The binder covered a surface of helices and loops on a bacterial HEAT repeat-containing protein, where exposed aromatic and aliphatic side chains lay among charged ones.

Target sequence: METAAIHEHVLRFQSPSSLEHEDVWQKLKPLGALVVPHFLEAYPKFRQARARVSLLFYATGFARISEEAFQLGVLGCKDRASLVRYRACGLLAYSLRPDALPTLHDLLTHTDKKTVEDAVAAMDAIRSGNYHYFIDRSHSGKTFWEVNRGDIPR

Starting minibinder, 68 residues: MKEEIIKDLDKVIKILKEMDKTVKEAENKAVKAMGPLSEELWFAFEKAEYRLDMAIFEVLDIKREVEK

The two are predicted to dock like this:
């Protein structure tokens, strides 16, 4: 797929139709991590929060292998929309990268309580080496992980 | 009348938020019961949550148009 066609498909995440977002992803998915630089370029141009959320959601799976995906997460933590910040925290948690911790720490003074909670959970997941802790914030599966250390995600 | 429409849309948003919370609770229970989720299963839960978030955005867009 040519670079211009990739760009045209990425712009379609701005559509109000969630069915179109899935069609876009099915066309972009075969490119793997090569799509992520285009997401990073598009992010500052997307005026609608839901379009930026889509970029962060579809980039999350690449957070451990793409520097651009990680940088998208860092940008999303500074977003004006709380749901974008949530997805960004989730992306950084999935990355398990300690160099995300300063960005997440800056969110601890945010006026939105939900954003503070999301940042705390992402920091906990990173420090624990387990991205499940972004969702499982009570560590309800902790005993299983301690017994089965080889199953801890990295 | 606009206020009745807005009241119904707010009710839909509340239900969608409750569904999103319930999906997260189910994911937590799965981790507790089964331990590590396969990457496929984990992303399936995350995709369900993502789609509920998108539905909330769509309803909010409708509400904003009605308020004009």
């Amino acid at each position: 797929m040519e670079t211009a066609a990739i760009h045209e498909h990425v712009l379609r995440f701005q559509s109000p139709s969630s069915l179109e977002h899935e069609d876009v992803w099915q066309k972009l998915k075969p490119l793997g991590a090569l799509v992520v630089p285009h997401f990073l370029e598009a992010y500052p141009k997307f005026r609608q929060a839901r379009a930026r959320v889509s970029l962060l959601f579809y980039a999350t799976g690449f957070a451990r292998i793409s520097e651009e995906a990680f940088q998208l997460g860092v940008l999303g933590c500074k977003d004006r929309a709380s749901l974008v910040r949530y997805r960004a925290c989730g992306l950084l948690a999935y990355s398990l990268r300690p160099d995300a911790l300063p960005t997440l720490h800056d969110l601890l003074t945010h006026t939105d309580k939900k954003t503070v909670e999301d940042a705390v959970a992402a920091m906990d997941a990173i420090r624990s080496g387990n991205y499940h802790y972004f969702i499982d914030r009570s560590h309800s599966g902790k005993t299983f992980w301690e017994v089965n250390r080889g199953d801890i995600p990295r | 009348m606009k206020e009745e429409i807005i009241k119904d849309l707010d009710k839909v948003i509340k239900i969608l938020k409750e569904m999103d919370k319930t999906v997260k609770e189910a994911e937590n229970k799965a981790v507790k019961a089964m331990g590590p989720l396969s990457e496929e299963l984990w992303f399936a839960f995350e995709k369900a949550e993502y789609r509920l978030d998108m539905a909330i955005f769509e309803v909010l867009d409708i509400k904003r148009e009605v308020e004009k």

The binder's second helix supplied most of the contacts, while its first helix and connecting loop met the target between His132 and Trp145. Every structure and binding outcome here came from computation rather than experiment. Each candidate was made from, and compared with, the incumbent, the best design up to that point.

## Candidate 1

Changing aspartate 20 to methionine and glutamate 46 to phenylalanine gave a poorer predicted binder, with no reliable pose. Binder Asp20 had made no lasting contact, whereas Glu46 had formed a salt bridge with target Arg87, making that lost charge the likelier cause.

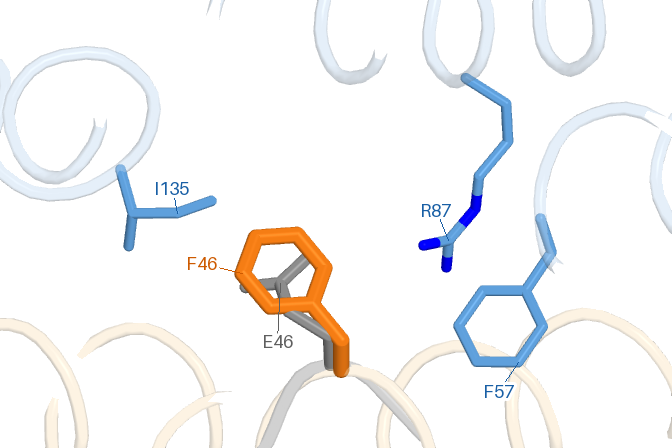
Glutamate 46 (gray) to phenylalanine (orange), overlaid on the earlier pose, with target Phe57, Arg87 and Ile135 (blue). The close-ups each come from a single predicted structure, whose polar contacts are dashed; a bond that most other predictions lack is treated as absent in the text.

## Candidate 2

Tryptophan 42 to leucine was predicted to be harmful. The indole, on the second helix, had rested against target Tyr94 and Tyr131. The variant could not be placed confidently, suggesting that leucine was a poor substitute for a ring there.

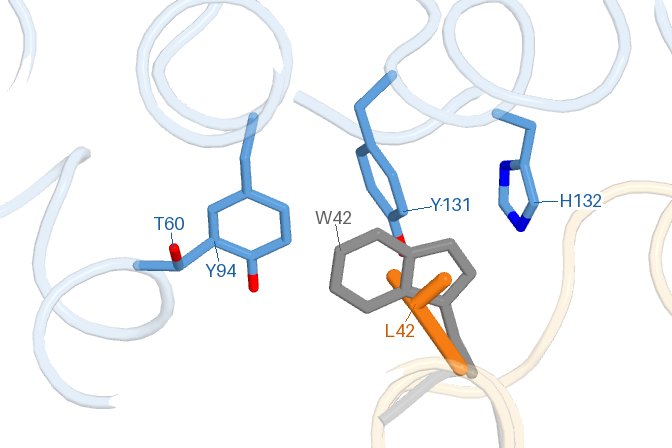
Tryptophan 42 to leucine, overlaid on the earlier pose, with target Tyr94 and Tyr131.

## Candidate 3

With asparagine 28 to histidine and glutamate 58 to leucine, the design scored below the incumbent, its placement uncertain. Binder Asn28 had hydrogen-bonded to the backbone of target Asp136, and binder Glu58 to target Ser18. Disturbing either could have been responsible.

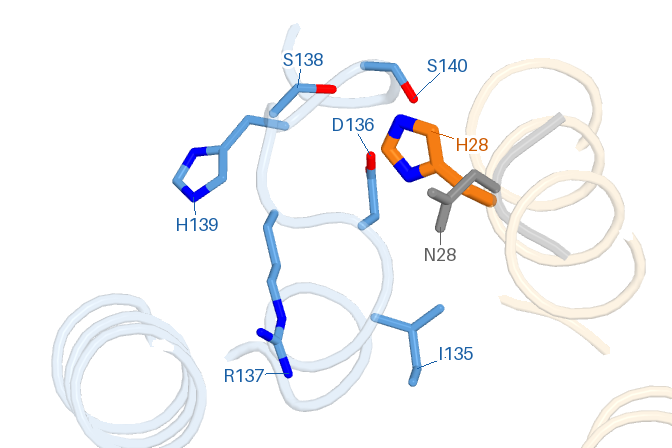
Asparagine 28 to histidine, overlaid on the earlier pose, with target Ile135 and Asp136.

## Candidate 4

Asparagine 28 to lysine, valine 31 to leucine and tryptophan 42 to tyrosine together made a better predicted binder, the new incumbent. The longer Leu31 packed against target His132, which valine had only grazed. Tyr42 retained a ring, lying against target Tyr131 and His132, while Lys28 gave up the hydrogen bond to target Asp136. Improved packing around His132 was a plausible explanation, though no substitution was tested alone.

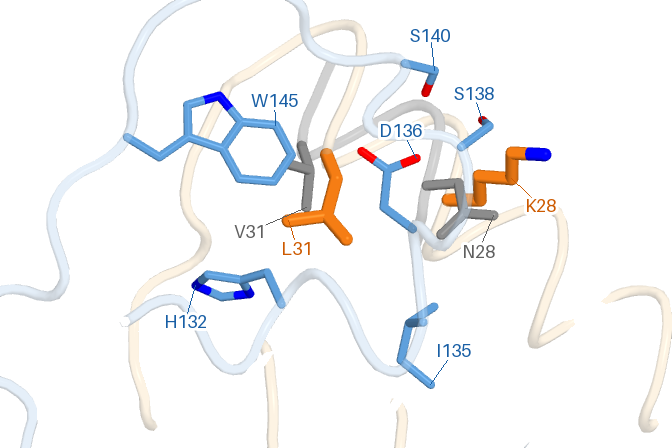
Valine 31 to leucine and asparagine 28 to lysine, with target His132, Ile135 and Asp136.

## Candidate 5

Proline 36 to methionine, tyrosine 42 to lysine and glutamate 46 to tryptophan scored far below the incumbent, yielding no dependable pose. The loop proline had touched target Trp145. The other substitutions removed the ring beside target Tyr131 and the charge paired with target Arg87, so any might have contributed.

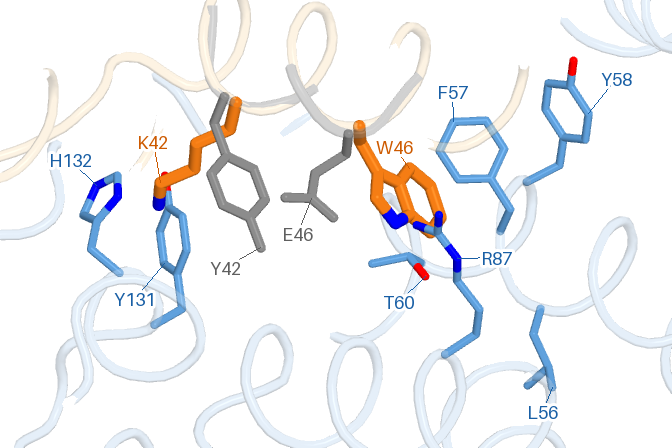
Glutamate 46 to tryptophan and tyrosine 42 to lysine, overlaid on the earlier pose, with target Arg87 and Tyr131.

## Candidate 6

Combining glutamate 39 to leucine, tyrosine 42 to alanine and aspartate 53 to glutamate was predicted to be harmful. Position 39 lost its salt bridge to target Arg64 and hydrogen bond to target Tyr94, and Ala42 made no stable contact. Glu53 still met target Leu83 and Arg87, so it was probably the mildest change.

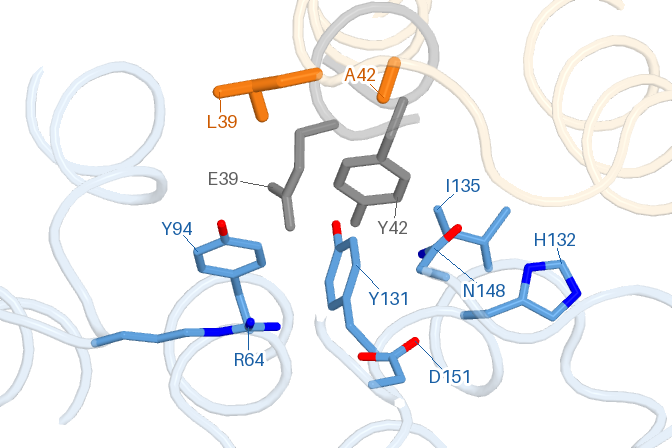
Glutamate 39 to leucine and tyrosine 42 to alanine, with target Arg64, Tyr94 and Tyr131.

## Candidate 7

Glycine 35 to serine produced a far poorer predicted binder that could not be reliably positioned. Contacts did not explain this, since the glycine had no steady ones. The binder's loop may have required backbone angles that glycine adopts most easily.

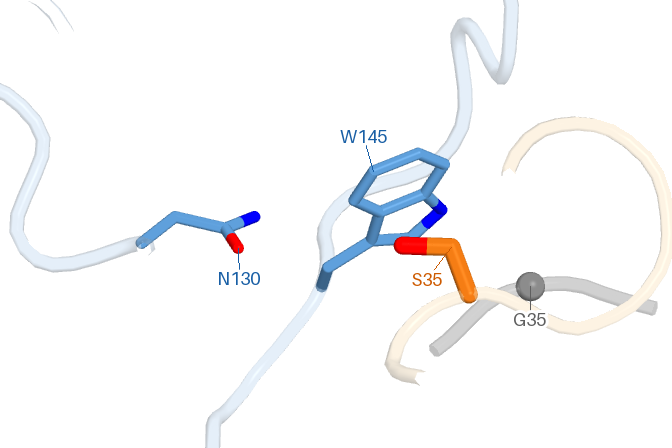
Glycine 35 to serine, overlaid on the earlier pose, with target Asn130 and Trp145.

## Candidate 8

With serine 38 to asparagine and glutamate 49 to arginine, the design scored above the incumbent and replaced it. Loop position 38 made no lasting contact either way. Glu49 had only brushed the target, whereas Arg49 hydrogen-bonded to target Tyr86, perhaps outweighing repulsion from nearby target Arg87.

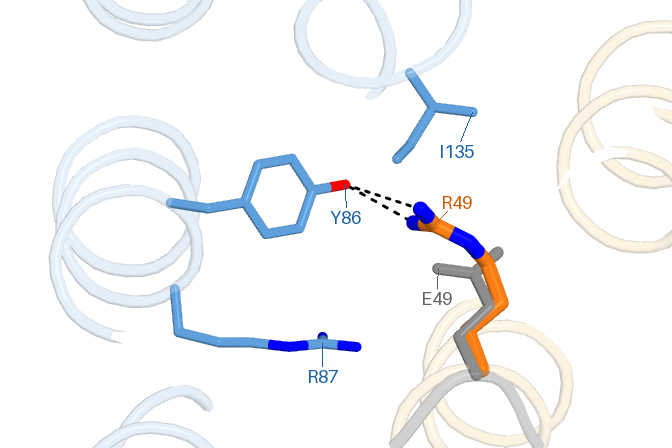
Glutamate 49 to arginine, with target Tyr86 and Arg87.

## Candidate 9

Glutamate 46 to proline and tyrosine 50 to serine were together predicted to be very harmful, leaving the pose unresolved. Binder Tyr50 had packed against target Val53, Ser54, Phe57 and Tyr58 and hydrogen-bonded to target His21 and Ser54. Serine presumably could not fill that space, while proline removed a salt bridge and may have distorted the helix.

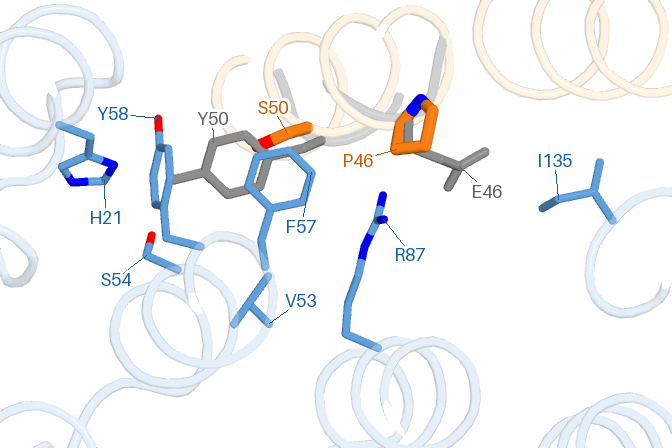
Tyrosine 50 to serine and glutamate 46 to proline, overlaid on the earlier pose, with target Ser54, Phe57 and Arg87.

## Candidate 10

Lysine 24 to valine was predicted to be helpful and was carried forward. Both side chains, on the first helix, merely grazed target Ile135, so contacts did not account for the gain.

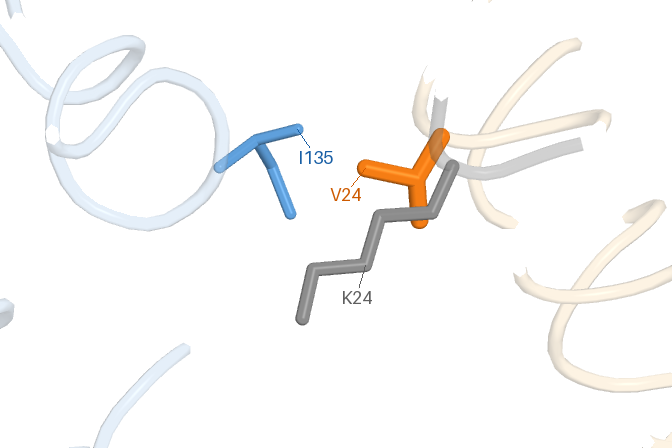
Lysine 24 to valine, with target Ile135.

## Candidate 11

Lysine 28 to glutamate, glutamate 39 to tryptophan and phenylalanine 57 to aspartate gave a much poorer predicted binder of uncertain placement. Likely liabilities included an acid beside target Asp136, the lost pairing with target Arg64, and a charge where a ring had covered target Arg50 and Leu83.

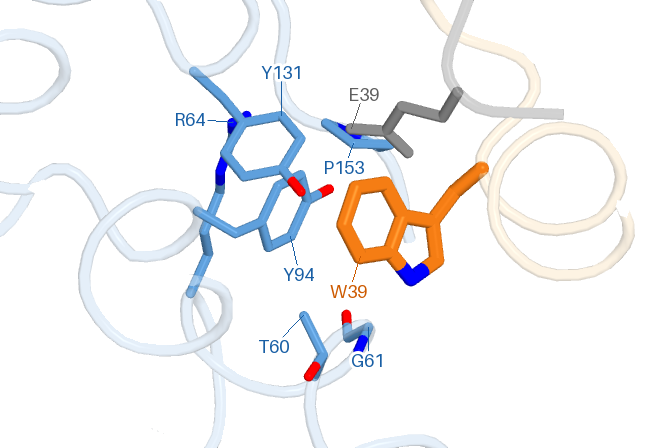
Glutamate 39 to tryptophan, with target Arg64 and Tyr94.

## Candidate 12

On its own, phenylalanine 43 to valine scored far below the incumbent, with no trustworthy pose. The ring had lain against target Thr60, Gly61 and Tyr94. Glycine leaves room on a helix surface, which the short valine probably could not fill.

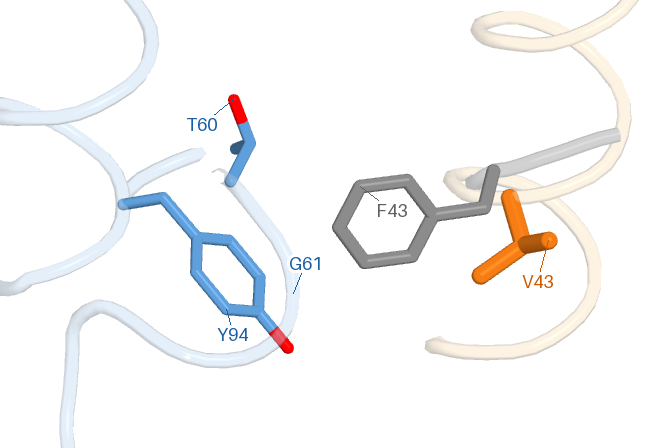
Phenylalanine 43 to valine, overlaid on the earlier pose, with target Thr60, Gly61 and Tyr94.

## Candidate 13

Changing arginine 49 to methionine made a poorer predicted binder. Methionine only skimmed target Arg87 and Ile135. Losing the hydrogen bond to target Tyr86 apparently outweighed a new one between binder Arg51 and the backbone of target Ser18.

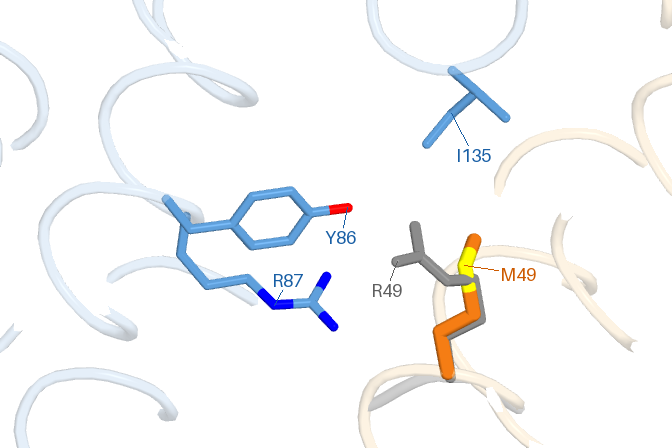
Arginine 49 to methionine, with target Tyr86, Arg87 and Ile135.

## Candidate 14

The combination of lysine 32 to glutamine, methionine 54 to aspartate and phenylalanine 57 to valine was predicted to be very harmful, and no clear pose emerged. Binder Lys32 had touched target Ser140, while binder Met54 and Phe57 had jointly covered target Arg50, Val53 and Leu83. Weakening that nonpolar packing was a plausible cause.

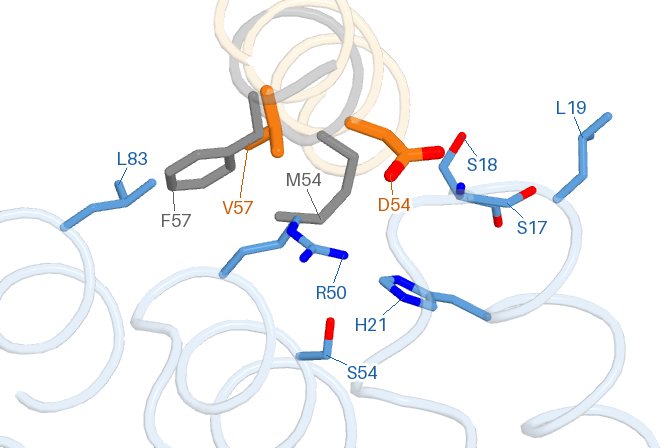
Methionine 54 to aspartate and phenylalanine 57 to valine, overlaid on the earlier pose, with target Ser18, Arg50 and Leu83.

## Candidate 15

Asparagine 38 to aspartate, tyrosine 42 to glutamine and phenylalanine 57 to lysine scored far below the incumbent, with the placement in doubt. Aromatic packing was removed at binder positions 42 and 57, and the lysine may also have repelled target Arg50.

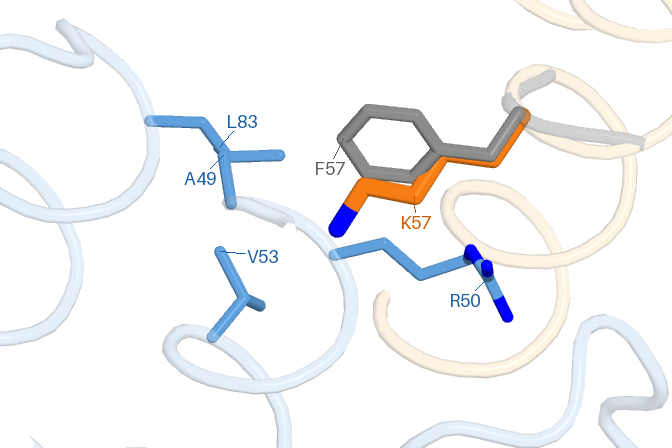
Phenylalanine 57 to lysine, overlaid on the earlier pose, with target Arg50 and Leu83.

## Candidate 16

Phenylalanine 57 to tryptophan was predicted to be harmful. The larger ring kept its partners and added target Ala49, Ile152 and Arg154, but the pose shifted. Binder Leu31 lost its packing against target Asp136 and its backbone hydrogen bond with target Lys142, suggesting that local bulk had a distant cost.

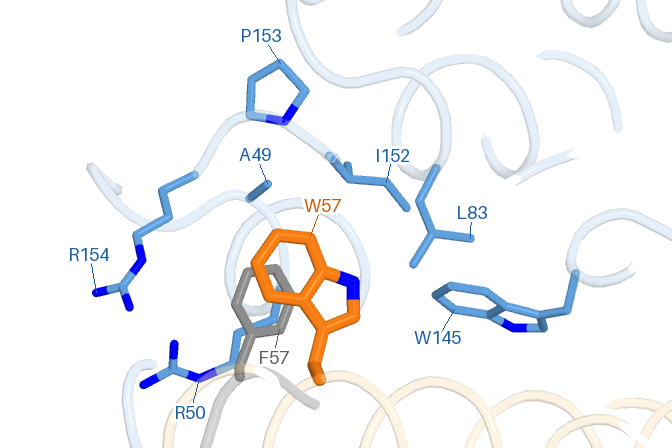
Phenylalanine 57 to tryptophan, with target Arg50, Leu83, Ile152 and Arg154.

## Candidate 17

Arginine 49 to serine yielded a far poorer predicted binder. Serine hydrogen-bonded to target Arg87 instead of Tyr86. Binder Tyr50 also lost its bond to target His21, and binder Met54 its contact with target Ser18, which may explain the larger penalty than with methionine.

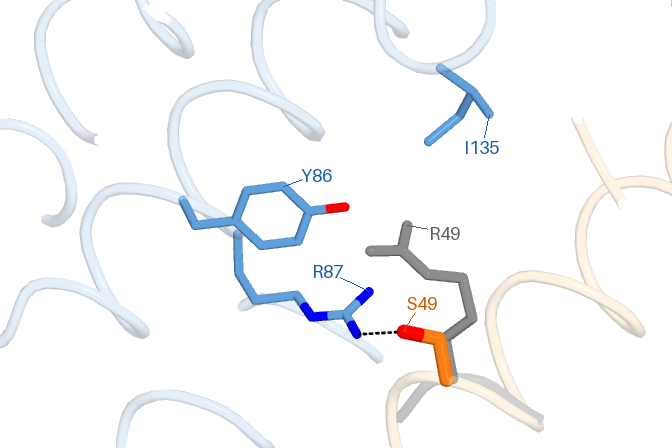
Arginine 49 to serine, with target Tyr86 and Arg87.

## The final design

Candidate 10 was the best overall and scored far above the start, with a confidently predicted interface. It carried Val24, Lys28, Leu31, Asn38, Tyr42 and Arg49.

Final sequence: MKEEIIKDLDKVIKILKEMDKTVVEAEKKALKAMGPLNEELYFAFEKARYRLDMAIFEVLDIKREVEK

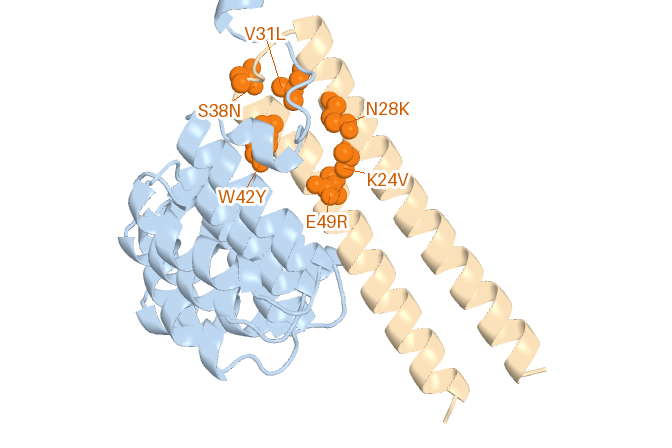
The final complex, with the target pale blue, the binder pale orange and side chains differing from the start as orange spheres.

The predictions favored a largely aromatic face on the binder's second helix: a ring at 42 against target Tyr131 and His132, Phe43 over target Gly61, Tyr50 beside target Ser54, and Met54 and Phe57 around target Arg50. Around this face they favored acids at 39, 46 and 53 facing target Arg64 and Arg87, and arginine at 49 reaching target Tyr86. On the first helix, the preferred design had Val24, and Leu31 against target His132. Single substitutions supported the preferences at binder positions 24, 35, 42, 43, 49 and 57; the rest were inferred from contacts and combined changes.

The predictions argued against removing the rings or paired acids, putting charges into nonpolar contacts, enlarging binder Phe57 to tryptophan, and replacing the binder's loop Gly35 with serine.